Designing a minibinder against a DUF4145 protein

The target is a DUF4145 domain-containing protein from Clostridia.

Target sequence: MGYRKALEFLVKDYAIFLNQEDEDKIKNASLSSCINNYIDNIKIRHLSLASTWLGNDETHYIKKYQDYTIDDIITFIDATVSFIDSDLAAIKAEKLISSRQNK

Starting binder sequence: MSIKERNKKRMKEFVLFKLKEFKGDKIISSFLSSALKELNKSEDLDEFISYARSRNTPEVSLIVKMLATRKRIIDLSN

All structures and binding outcomes here are computational predictions, and none has been measured.

1. What happens when the binder changes Ile73 to Lys and Ser77 to Phe? Predicted affinity falls far below that of the starting design. Ile73 lies against the target's Asp13, Tyr14 and Leu88, while Ser77 only grazes the target. The variant cannot be placed reliably, so a charge disrupting this largely nonpolar patch is only a possible explanation.

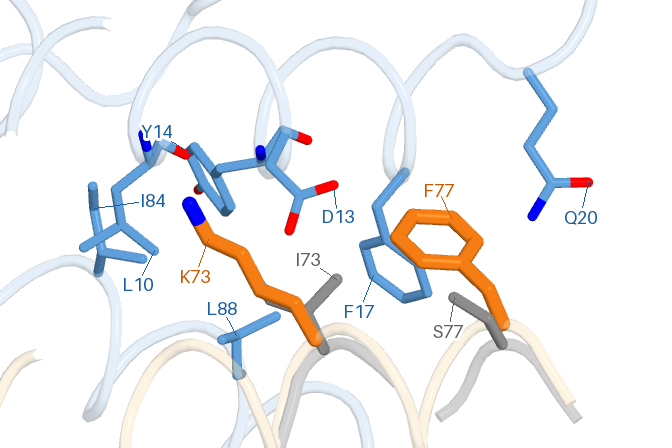
Ile73 to Lys and Ser77 to Phe, overlaid on the earlier pose near target Tyr14, Phe17 and Leu88, with old side chains gray, new ones orange and target residues blue. Each close-up shows one of several predicted models, with close polar atoms joined by dashes; the text goes by what most predictions agree on, which may be fewer bonds.

2. How does the binder fare with Phe17 to Leu and Ile73 to Glu? It is predicted to bind far worse. Leu17 lets go of target Lys5 and Phe9, Glu73 leaves target Asp13 and Tyr14, and the binder shifts. Repulsion between Glu73 and target Asp13 may contribute.

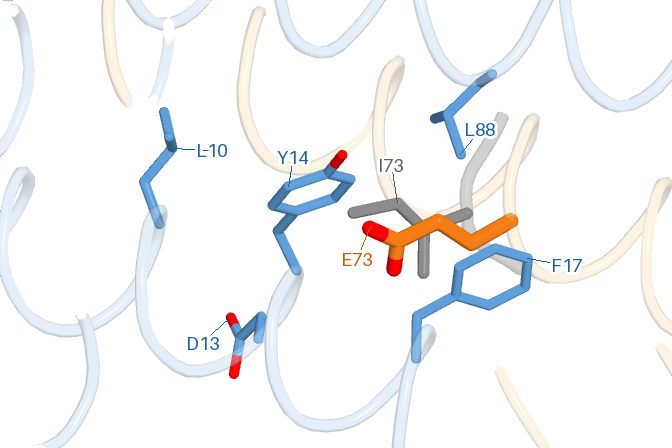
Ile73 to Glu near target Asp13, Tyr14, Phe17 and Leu88.

3. What follows from Glu13 to Asp and Phe22 to Leu in the binder? Predicted affinity falls. The shorter Asp13 misses target Phe9, and Leu22 keeps target Gly2 but loses Tyr3, suggesting that contact between the aromatic rings is useful.

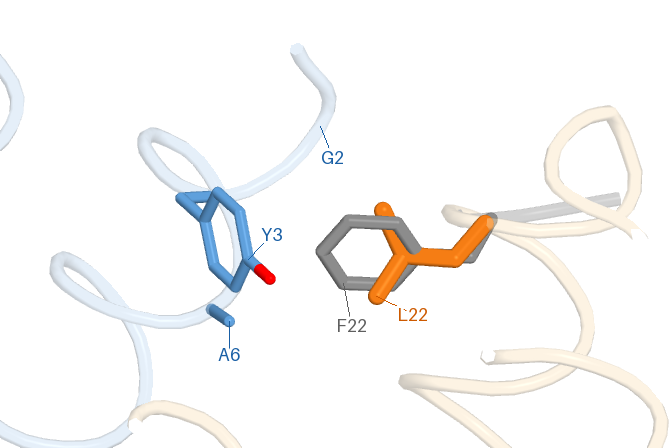
Phe22 to Leu beside target Gly2, Tyr3 and Ala6.

4. What if binder Phe22 to Leu comes with Leu62 to Val instead? This is also a poorer predicted binder than the start. Leu22 touches target Gly2 and Ala6, and Val62 retains target Asp78, but neither smaller side chain reaches target Tyr3, which both originals cover.

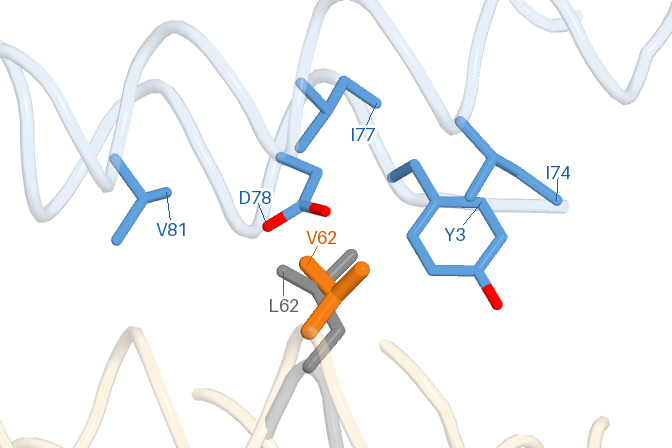
Leu62 to Val near target Tyr3 and Asp78.

5. How do Glu13 to Leu and Phe14 to Leu affect the binder? It is predicted to bind more weakly. Both original residues touch target Phe9, but afterward only Leu14 does, and binder Met66 loses target Leu7. Thinner packing may explain the decline.

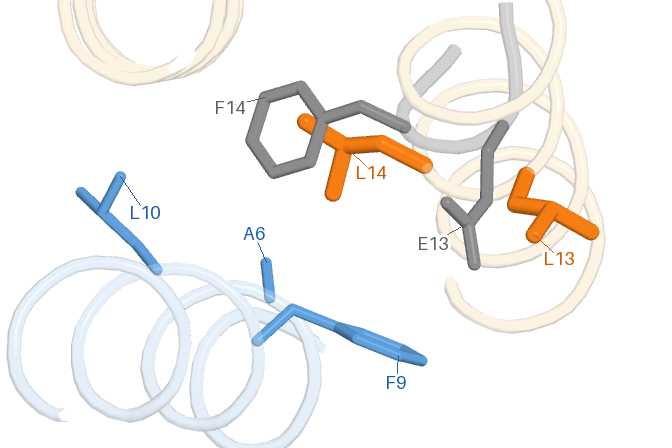
Phe14 to Leu and Glu13 to Leu near target Ala6, Phe9 and Leu10.

6. What comes of changing binder Phe17 to Trp and Ile73 to Val? The pair is predicted to be severely damaging. Trp17 keeps target Phe9 but loses Lys5. The shorter Val73 meets target Phe17 in place of Asp13, Tyr14 and Leu88, so reach may matter here as well as nonpolar character.

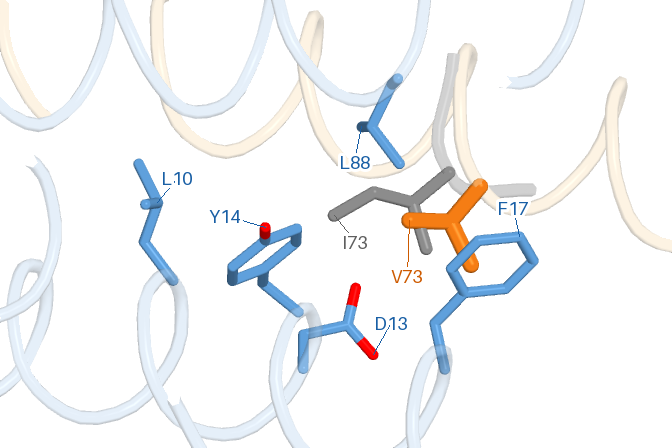
Ile73 to Val near target Tyr14, Phe17 and Leu88.

7. How does the binder respond to Phe22 to Met and Leu62 to Arg? Predicted affinity falls steeply. Met22 loses target Tyr3. Arg62 gains a hydrogen bond to that tyrosine and a salt bridge to target Asp78, but binder Lys65 loses its own bridge to Asp78. The new charge pair may merely displace an existing one.

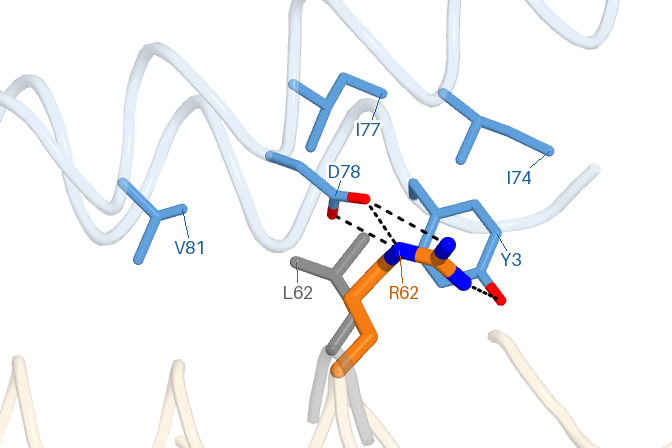
Leu62 to Arg beside target Tyr3 and Asp78.

8. What is the effect of binder Glu21 to Tyr and Arg70 to Met? Predicted affinity rises, making this the best design so far. Tyr21 keeps the contact with target Lys5. Met70 trades a salt bridge to target Asp13 for packing against Phe9, Leu10 and Asp13, while binder Thr69 gains target Ile84 and a hydrogen bond to Asp85. Covering nonpolar surface plausibly helps, though neither replacement is tested alone.

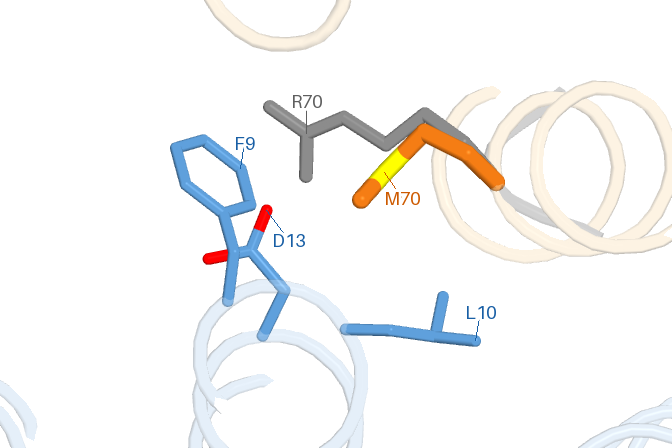
Arg70 to Met beside target Phe9, Leu10 and Asp13.

9. With Tyr21 and Met70 carried forward, what do binder Phe22 to Thr and Leu62 to Phe do? They give a far poorer predicted binder. The small, polar Thr22 loses target Gly2 and Tyr3. Phe62 retains target Tyr3 and Asp78 but misses Ile77, which Leu62 reaches in the best design so far.

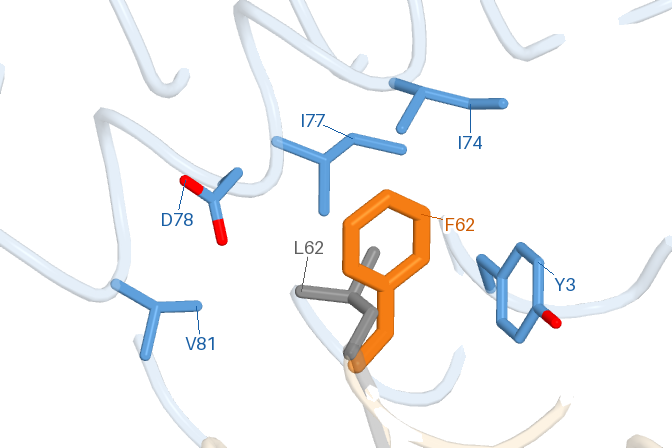
Leu62 to Phe near target Tyr3, Ile77 and Asp78.

10. What about binder Glu13 to Tyr and Ile28 to Ala? The pair is predicted to be tolerated, with about the same affinity, and is not kept. Position 13 gives up a faint touch on target Phe9, and position 28 loses target Tyr3. Both contacts appear dispensable.

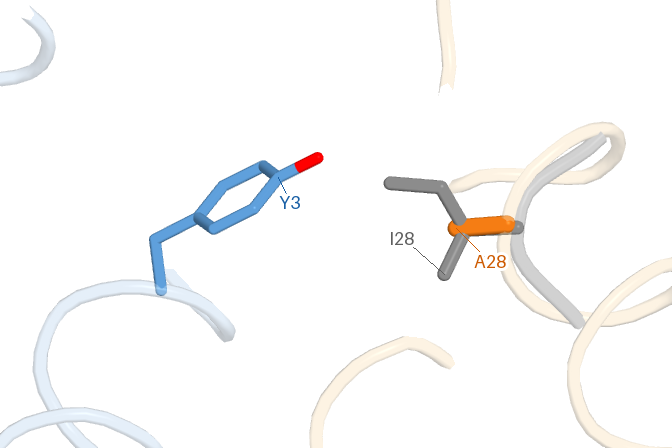
Ile28 to Ala near target Tyr3.

11. How does the binder do with Arg10 to Trp and Ala68 to Leu? It is predicted to bind more tightly, and both replacements are kept. Arg10's salt bridge to target Asp13 gives way to a hydrogen bond and packing from Trp10, whose broad ring carries a donor NH. Position 68 only skims target Asp85 either way, but leucine's contribution cannot be separated out.

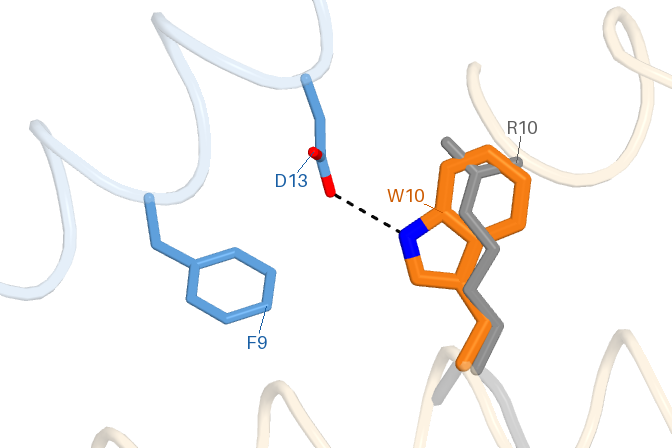
Arg10 to Trp near target Phe9 and Asp13.

12. Where do binder Glu59 to Asp and Lys65 to Met lead? Predicted affinity falls sharply. Glu59, in a loop, hardly meets the target, whereas Lys65 forms a salt bridge to target Asp78, rests on Val81 and hydrogen-bonds to Ser82. Methionine cannot reproduce those polar links, a plausible cause, although the variant has no dependable modelled position.

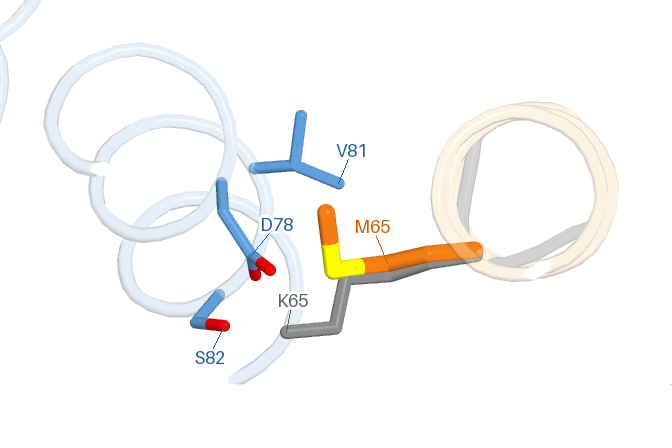
Lys65 to Met, overlaid on the earlier pose near target Asp78, Val81 and Ser82.

13. What results from binder Phe22 to Tyr and Leu68 to Lys? The variant is predicted to bind much more weakly. Neither new residue holds a target contact, the binder moves, and its Trp10 leaves target Asp13. Tyrosine's added hydroxyl may fit poorly where Phe22 meets target Gly2 and Tyr3.

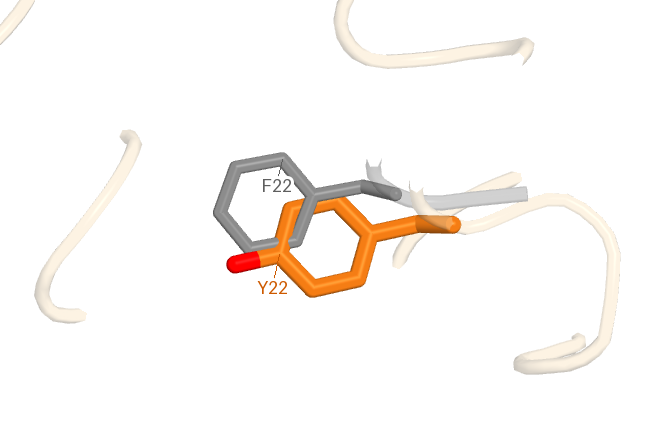
Phe22 to Tyr, with the old binder overlaid on the new pose and no target residue near enough to draw.

14. How do binder Ile63 to Tyr and Lys65 to Glu play out? They are predicted to be highly damaging. No trustworthy arrangement of the complex emerges. Judging from the old contacts, Glu65 could repel target Asp78, and the bulkier Tyr63 could crowd target Tyr3.

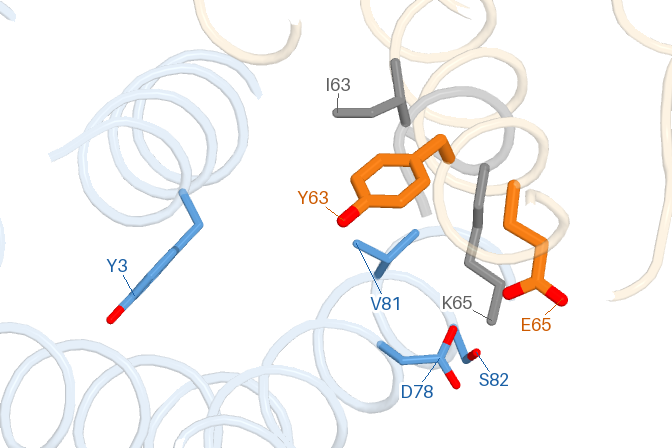
Lys65 to Glu and Ile63 to Tyr near target Tyr3, Asp78 and Ser82.

15. What if the binder takes Glu13 to Asp and Met66 to Trp? It is predicted to bind far worse. Position 13 stays marginal. Trp66 keeps target Ala6 and Val81 and exchanges Leu7 for Tyr3 and Ile77, while binder Ile63 and Met70 lose target Tyr3 and Phe9, respectively. The large ring may disturb its neighbors' packing.

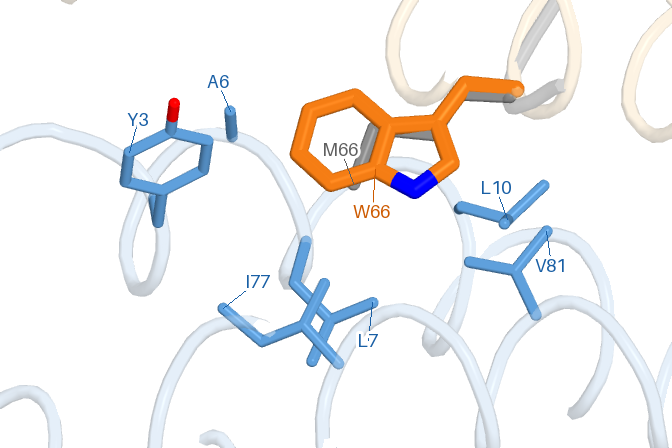
Met66 to Trp among target Tyr3, Ala6, Ile77 and Val81.

16. What do binder Phe22 to Lys and Met70 to Asn bring? Predicted affinity falls a long way. Lys22 loses target Gly2 and Tyr3. Asn70 hydrogen-bonds to target Asp13 but abandons Phe9 and Leu10, and binder Trp10 loses its hold on that aspartate. Polar groups seem poor substitutes for the lost packing.

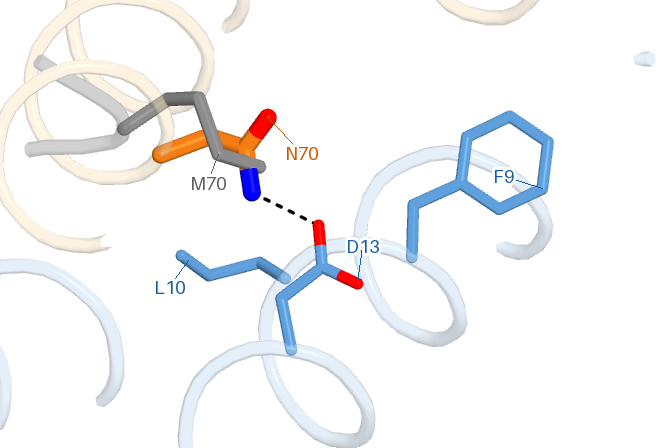
Met70 to Asn beside target Phe9, Leu10 and Asp13.

17. How does a binder with Phe14 to Tyr and Thr69 to Ile compare? Predicted affinity is about unchanged, and neither replacement is kept. The binder shifts, and Tyr14 moves from target Phe9 to Asp13, which binder Trp10 releases. Ile69 adds target Val81 and Leu88 but forfeits the hydrogen bond to Asp85. Gains and losses may cancel.

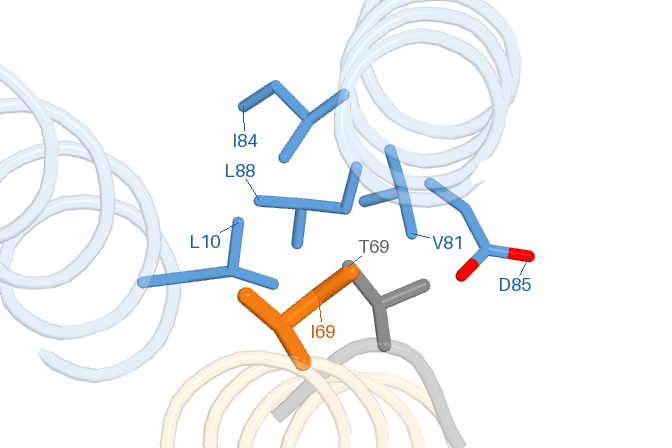
Thr69 to Ile among target Val81, Ile84, Asp85 and Leu88.

18. What happens with binder Trp10 to Tyr and Phe17 to Asp? The result is a poorer predicted binder. Tyr10 fails to hold target Asp13, and Asp17 keeps target Phe9 but loses Lys5 despite its opposite charge. The smaller side chains probably cover this surface less well.

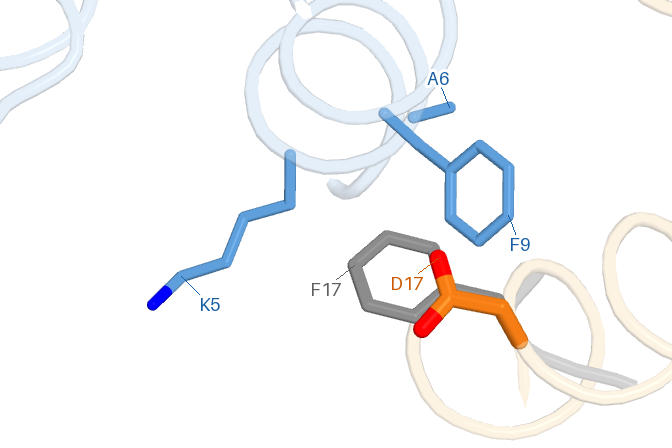
Phe17 to Asp near target Lys5, Ala6 and Phe9.

19. What do Glu13 to Asp and Lys18 to Leu do to the binder? They are predicted to be advantageous, and both are kept. Position 13 still only brushes target Phe9, and Leu18 sits on target Ala6 as lysine did. Leucine may suit that nonpolar spot better, but the contacts do not explain the gain.

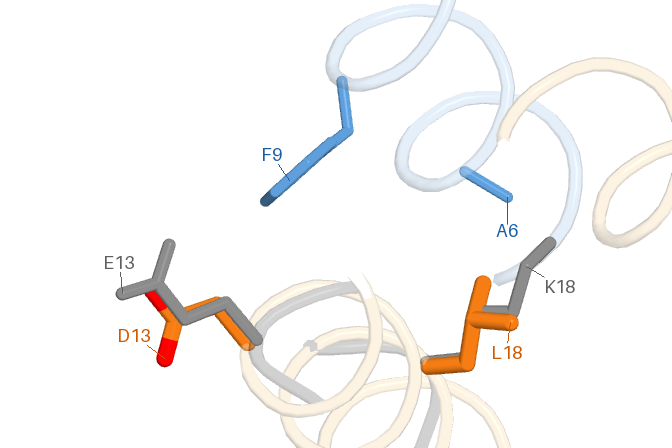
Lys18 to Leu and Glu13 to Asp near target Ala6 and Phe9.

The best design overall comes from round 19 and is predicted to bind far better than the start, with a confidently modelled interface. It carries Arg10 to Trp, Glu13 to Asp, Lys18 to Leu, Glu21 to Tyr, Ala68 to Leu and Arg70 to Met.

Final binder sequence: MSIKERNKKWMKDFVLFLLKYFKGDKIISSFLSSALKELNKSEDLDEFISYARSRNTPEVSLIVKMLLTMKRIIDLSN

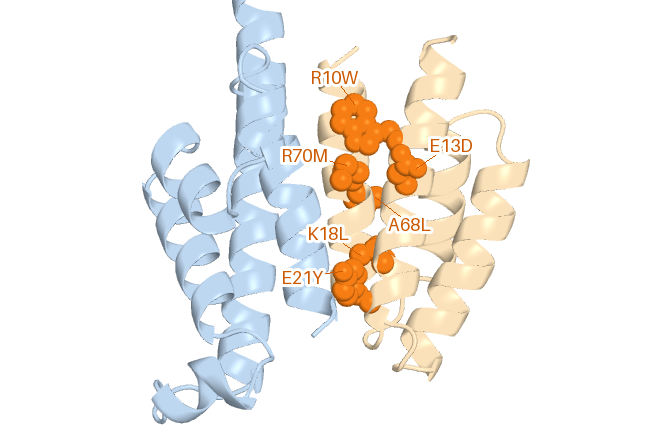
The final complex, with the target pale blue, the binder pale orange and side chains that differ from the start as orange spheres.

For this target, the predictions favor a mostly nonpolar face built from the binder's first and fourth helices. On the first, they favor aromatic side chains: Trp10 on target Asp13, Phe14 and Phe17 on target Phe9, Tyr21 on target Lys5, and Phe22 on target Gly2 and Tyr3. Among these rings, Leu18 covers target Ala6.

On the fourth helix, they favor medium-sized nonpolar residues: Leu62 and Ile63 against target Tyr3, Met66 against target Ala6 and Val81, Met70 over target Phe9 and Leu10, and Ile73 against target Tyr14 and Leu88. Binder Lys65 supplies a positive charge for target Asp78. Binder Arg72, paired with target Asp85, and binder Leu76 extend the interface, though neither is varied. Binder positions 13, 28 and 69 appear more forgiving.

Because replacements come in pairs, lessons about single positions remain inferences. With that caution, the predictions argue against replacing binder Phe17, Phe22 or Leu62, removing the positive charge at 65, putting a bulky ring at 66, or shortening or charging 73. They also discourage giving up established packing merely to gain a hydrogen bond or salt bridge.